# Refining a nanobody against a Veillonellaceae S4 domain

The target is an S4 domain protein from Veillonellaceae, and the binder is a 124-residue nanobody.

Target sequence: MKDIVIKTEKIQLDQFLKWADIVESGGQAGFLIADKKVIVNGEICTVKRKQLVTGDVIIIKDNGKYRLVGAK

Starting nanobody: QVQLQESGGGLVQAGGSLRLSCAASGRIPSDYDIGWFRQAPGKEREFVATVEWSGGSTVYADFVKGRFTLSRDNAKNMVYLQMNSLKPEDTAVYYCGALKSERIVITERSYDYWGQGTQVTVSS

Modelled complex:
Amino acid sequence: MKDIVIKTEKIQLDQFLKWADIVESGGQAGFLIADKKVIVNGEICTVKRKQLVTGDVIIIKDNGKYRLVGAK
Amino acid sequence: QVQLQESGGGLVQAGGSLRLSCAASGRIPSDYDIGWFRQAPGKEREFVATVEWSGGSTVYADFVKGRFTLSRDNAKNMVYLQMNSLKPEDTAVYYCGALKSERIVITERSYDYWGQGTQVTVSS
Repeated sequence: MKDIVIKTEKIQLDQFLKWADIVESGGQAGFLIADKKVIVNGEICTVKRKQLVTGDVIIIKDNGKYRLVGAK
Repeated sequence: QVQLQESGGGLVQAGGSLRLSCAASGRIPSDYDIGWFRQAPGKEREFVATVEWSGGSTVYADFVKGRFTLSRDNAKNMVYLQMNSLKPEDTAVYYCGALKSERIVITERSYDYWGQGTQVTVSS
């Protein structure tokens, strides 16, 4: 599991996928999410704008497992 | 194009202090952050701290908060990392890097520019 630092308190799922370089574009993020490849805190997430916070665990099928951490 | 050069590394005993410097050899754009990653042998690079070049806002990794202080000197094109209460686990190559301030997720892939690194060794 990889810790990923975010500068903000919250980040949308599609923004996270793009800014973490998991996908190259918002379109690719949307496709990945709609294809049920993304698990947030143990549940499949199909909500593109799902608000993620520090402590959240994101699993992307065939890619990896990530935990959001804050920076103070 | 910006080039970054680290200095100030060395050997220090546990509990000691070091001040790392990052010199930029060009004008740093106002929409950039300058900061530090470190890499211990056999480990991935990990985020340490960044400072927004124009506004001076700082971000620290949780594990170094309270021991390390990041500062900048815009007139000298310098960023400093004051490292106090050093531990053997702080032993690593410390890299200075620059990334656009708009990057809200900080990974080693977020950086457009890197220096060559400076070795910090903390003995017990």

The site combines a target strand and loop (I4 to K7), a helix end (W19 and A20, followed by D21) and the tail around A71. The nanobody engages it mainly through CDR3, whose I106 pairs its backbone with target V5. Numbering is sequential along each chain, not an antibody scheme.

All structures and outcomes here are computed rather than measured, and real binding may differ. Each design mutates the current lead, the best nanobody so far.

## 1. S101→D and I104→A

Binder S101 and I104, in CDR3, both make backbone hydrogen bonds with target K7. Together, these mutations likely disfavor complex formation. No reliable pose emerges, and neither mutation can be blamed alone.

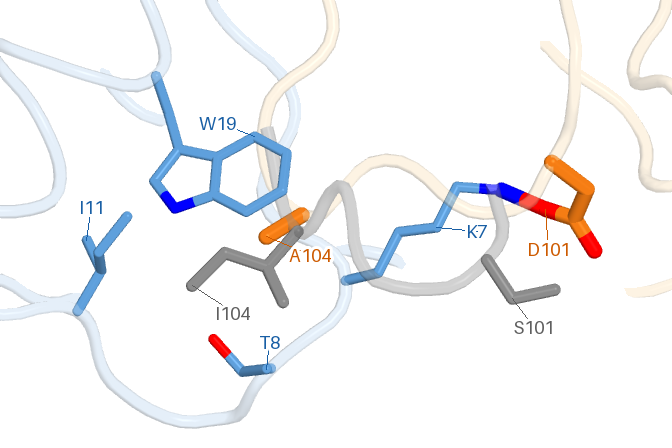
S101→D and I104→A near target K7 and W19, with old side chains gray, new ones orange and target residues blue. Only one of the repeated predictions is pictured each time, with dashes for its possible hydrogen bonds; the description keeps to bonds found in a majority of the models.

## 2. S101→W and R103→Y

Both original residues hydrogen-bond to target K7. Binder R103 also packs against target W19, bonds to its backbone and forms a salt bridge with D21. The pair is a predicted setback for binding. The pose becomes uncertain, perhaps through added bulk or the lost charge.

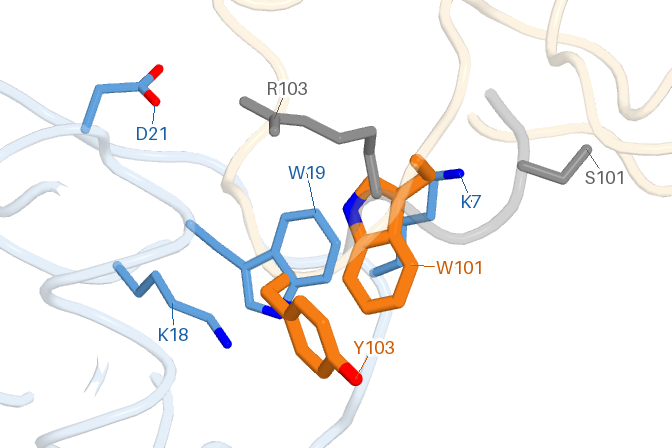
S101→W and R103→Y, overlaid on the earlier pose, near target K7, W19 and D21.

## 3. I104→M

Binder I104 holds target K7 backbone to backbone. With methionine, binding is predicted to be preserved, and the lead stays unchanged. M104 keeps that bond and reaches target I11, Q15 and W19, while binder Y60 gains a backbone bond with target K72. Extra contacts need not mean a better design.

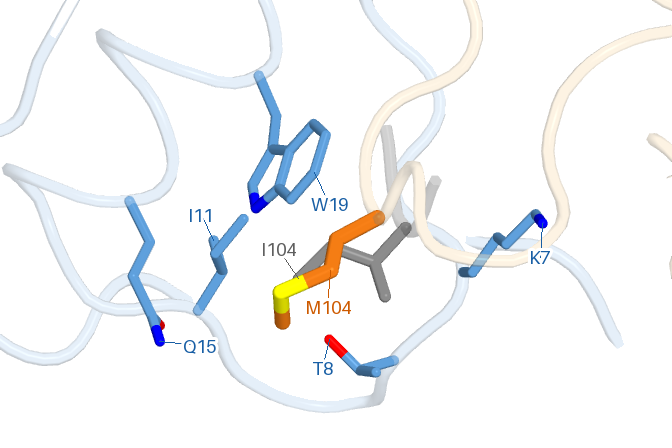
I104→M near target K7, I11, Q15 and W19.

## 4. T107→S

Binder T107, in CDR3, rests against target I4. The serine variant's modelled interaction loses strength against the current lead. It has no dependable pose. Serine lacks only a methyl group, suggesting that nonpolar bulk matters here.

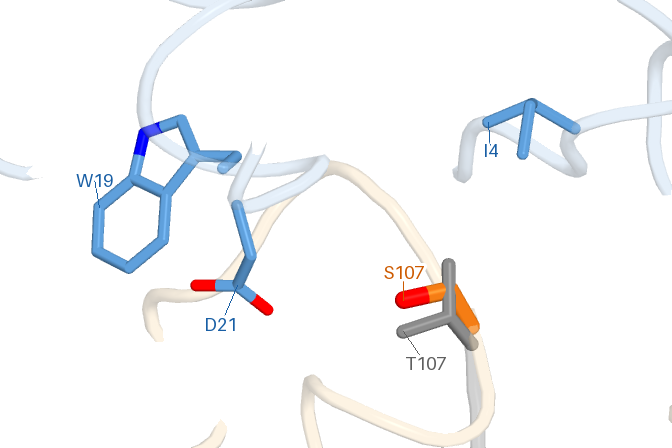
T107→S near target I4, W19 and D21.

## 5. V105→D

Binder V105, in CDR3, lies against target W19 and A20. Aspartate is expected to render the nanobody less potent at binding. Its placement becomes unclear, plausibly because burying a carboxylate against this nonpolar patch costs it favorable contact with water.

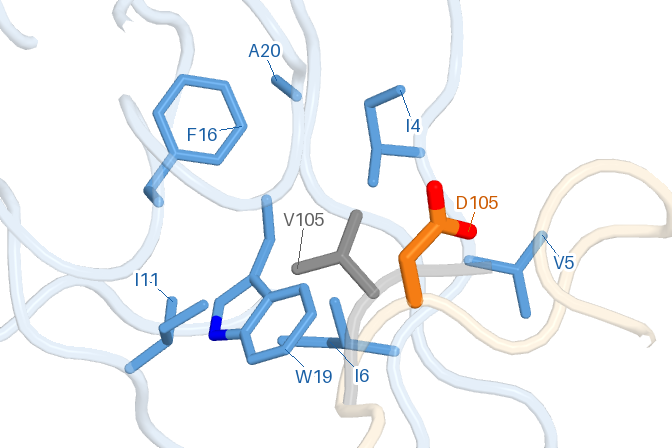
V105→D near target F16, W19 and A20.

## 6. R103→F and I104→K

Binder R103 contacts target K7, W19 and D21, while binder I104 bonds to the K7 backbone. Carrying both mutations, the nanobody forms a weaker predicted interaction than the current lead. No convincing pose results. Losing the salt bridge or placing lysine near hydrophobic residues could each contribute.

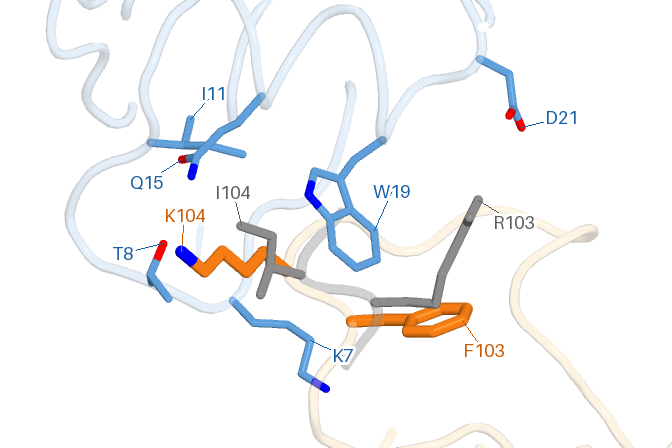
R103→F and I104→K near target K7, I11, W19 and D21.

## 7. V59→G and I104→P

Binder V59, in CDR2, touches target A71, and binder I104 bonds to target K7. These mutations likely favor complex formation by a large margin, and this design becomes the lead.

P104 keeps the backbone bond and packs against target I11 and W19. G59 only grazes the tail, but binder F47 now meets target A71, and binder Y60 pairs backbones with target K72. Proline may stiffen CDR3 while glycine makes room for the tail, though this design cannot separate their effects.

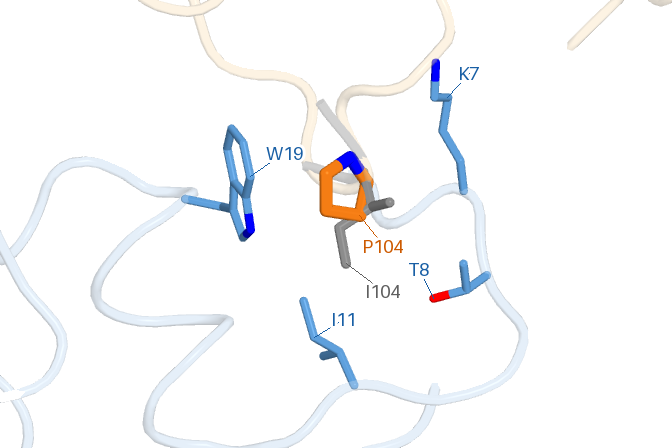
I104→P near target K7, I11 and W19.

## 8. T58→M and T107→I

Binder T58, in CDR2, has no stable target contact, while T107 now touches target I4 and A20. The pair is a predicted improvement for binding and is carried forward.

I107 packs against target A20 and D21, and binder R109 gains a salt bridge with D21. M58 still makes no lasting contact, so isoleucine's nonpolar bulk is a plausible but unproven explanation.

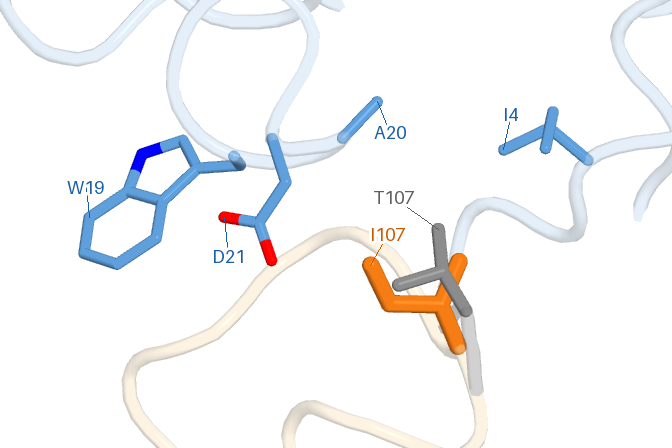
T107→I near target I4, A20 and D21.

## 9. G59→V

Binder G59 only brushes target A71 and K72. With valine restored, predicted binding is impaired. V59 touches A71 again, but binder F47 and Y60 lose their packing against target A71 and K72, respectively. This reversal isolates a benefit of glycine, which probably lets the tail settle against the framework.

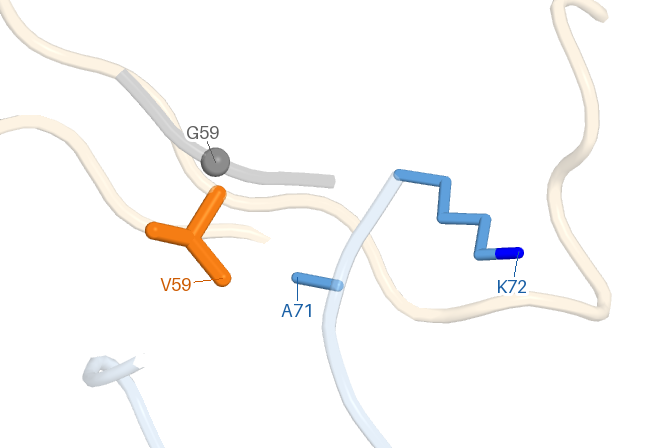
G59→V near target A71 and K72.

## 10. P104→W and S110→K

Binder P104 contacts target K7, I11 and W19, while S110, also in CDR3, skims W19. This variant's modelled interaction loses considerable strength against the current lead. No trustworthy pose remains. Tryptophan may crowd the site or loosen the loop, but lysine could also be responsible.

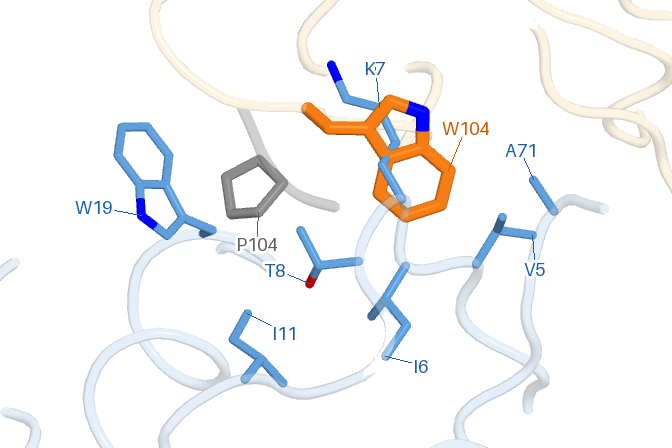
P104→W, overlaid on the earlier pose, near target K7, I11 and W19.

## 11. R103→N

In the current lead, binder R103 contacts target W19 and makes a backbone bond to K7, but no longer bridges to D21. Asparagine is expected to make the nanobody a more potent binder, and it is kept.

N103 retains both contacts. Binder E102 gains packing against target W19, and binder R109 bonds to the target A20 backbone, although it nears the like-charged target K2. Binder I107 leaves target D21. The smaller residue may let the loop reseat.

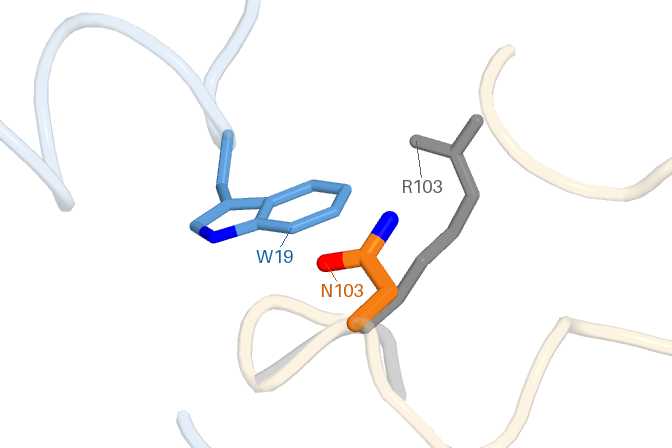
R103→N near target W19.

## 12. N103→V

Binder N103 bonds to target K7 and lies against W19. Valine likely disfavors complex formation strongly. The nanobody can no longer be placed with confidence. Asparagine tolerates turn geometries that β-branched valine resists, which may explain the loss.

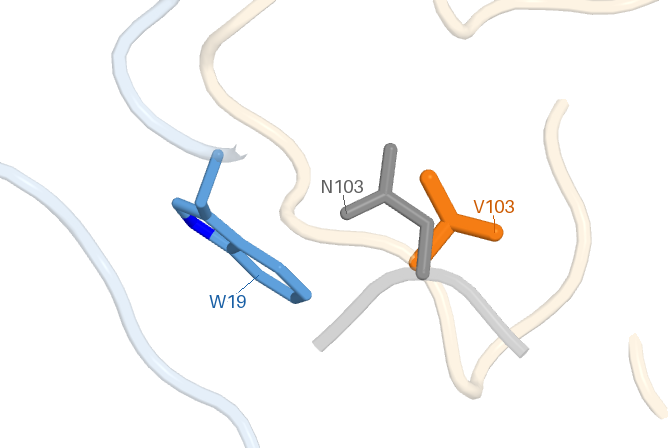
N103→V near target W19.

## 13. E102→K and R109→M

In CDR3, E102 touches target W19, while R109 bonds to the target A20 backbone and forms a salt bridge with D21. Together, the mutations are a large predicted setback for binding.

K102 still meets target W19 and M109 meets target D21, but the hydrogen bond and salt bridge are gone. Their loss may matter, as may the charge reversal at 102.

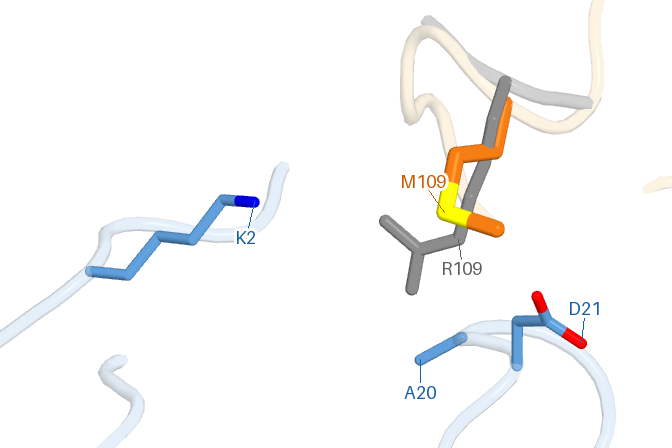
R109→M near target K2, A20 and D21.

## 14. G59→F

Binder G59 lies at the fringe of target A71 and K72. With phenylalanine, computed binding is impaired.

F59 packs against target K7 and A71. Despite gains elsewhere, including binder V105 against target F16, binder F47 loses target A71 and binder P104 loses target I11. As with valine, a side chain here appears to displace more useful packing.

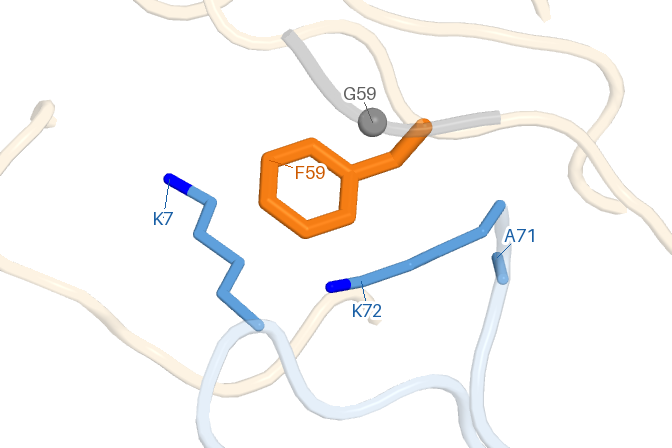
G59→F near target K7, A71 and K72.

## 15. L99→R

Binder L99, in CDR3, scarcely reaches target K7. Carrying arginine, the nanobody forms a stronger predicted interaction than the current lead and replaces it.

R99 sits near the positive K7, which alone would seem unfavorable. However, binder E52 and E44 gain salt bridges with target K7 and K2, respectively, and binder R109 is no longer close to K2. Binder N103 loses its bond to K7. The benefit is probably indirect.

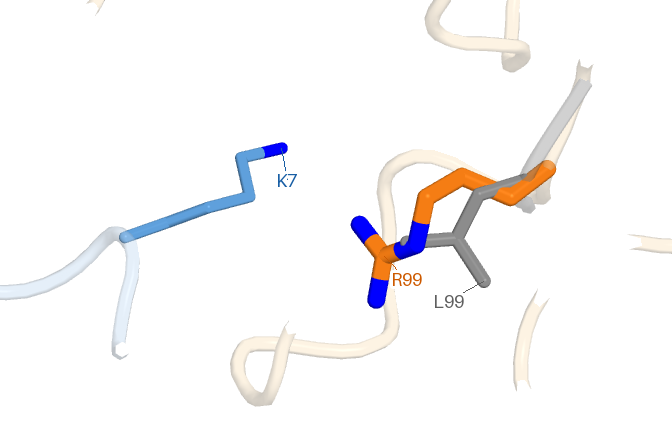
L99→R near target K7.

## 16. R109→K

Binder R109 forms a salt bridge with target D21. The lysine variant's modelled interaction keeps about the strength of the current lead, which stays in place. K109 preserves the bridge, suggesting that positive charge matters more than arginine's particular shape.

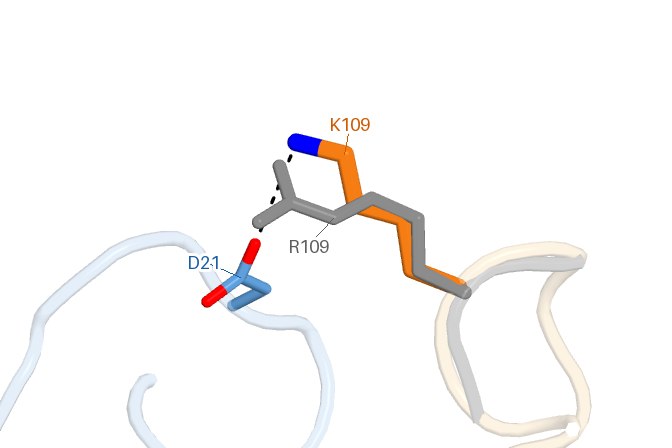
R109→K near target D21.

## 17. N103→T and R109→H

Binder N103 rests on target W19, and binder R109 pairs with target D21. The mutations are expected to leave the nanobody less potent at binding.

T103 still touches W19, but H109, shorter and mostly neutral, hardly reaches D21. Binder S101, E102 and P104 lose contacts with target K7, W19 and I11, respectively. Either the missing bridge or β-branching at 103 could be responsible.

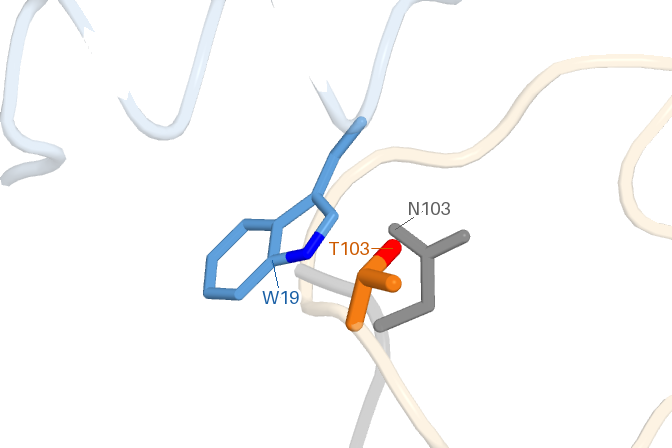
N103→T near target W19.

## What this target wants from a binder

The best design is design 15, carrying T58→M, V59→G, L99→R, R103→N, I104→P and T107→I. It is predicted to bind far better than the starting nanobody, with a confidently modelled interface.

Final nanobody: QVQLQESGGGLVQAGGSLRLSCAASGRIPSDYDIGWFRQAPGKEREFVATVEWSGGSMGYADFVKGRFTLSRDNAKNMVYLQMNSLKPEDTAVYYCGARKSENPVIIERSYDYWGQGTQVTVSS

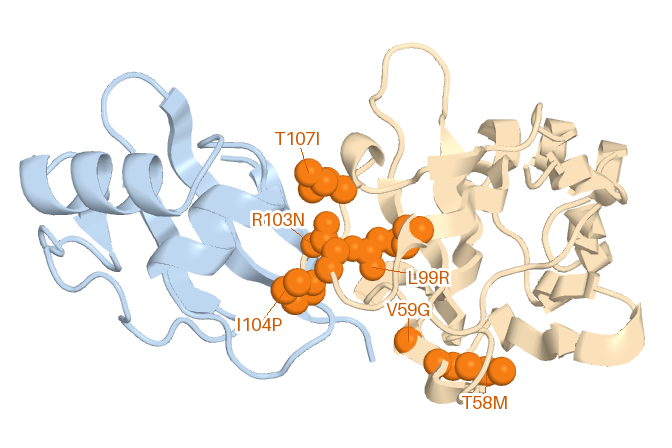
The final complex, with the target pale blue, the binder pale orange and mutated side chains as orange spheres.

The predictions favor a nonpolar CDR3 core. Binder P104 and I106 make backbone bonds with target K7 and V5, while P104, V105 and I107 cover target I4, I11, W19 and A20. Asparagine suits the neighboring position 103.

Around this core, they favor complementary charges: arginine or lysine at 109 for target D21, acidic D33 and E52 for target K7, and E44 for target K2. Arginine at 99 seems to help indirectly. Glycine at 59 appears to leave room for binder F47 and Y60 to hold the target's tail.

The predictions argue against bulk at 59, valine at 103, aspartate at 105 and serine at 107. Tryptophan at 104 and loss of the positive charge at 109 also look risky, although both were tried only alongside other mutations.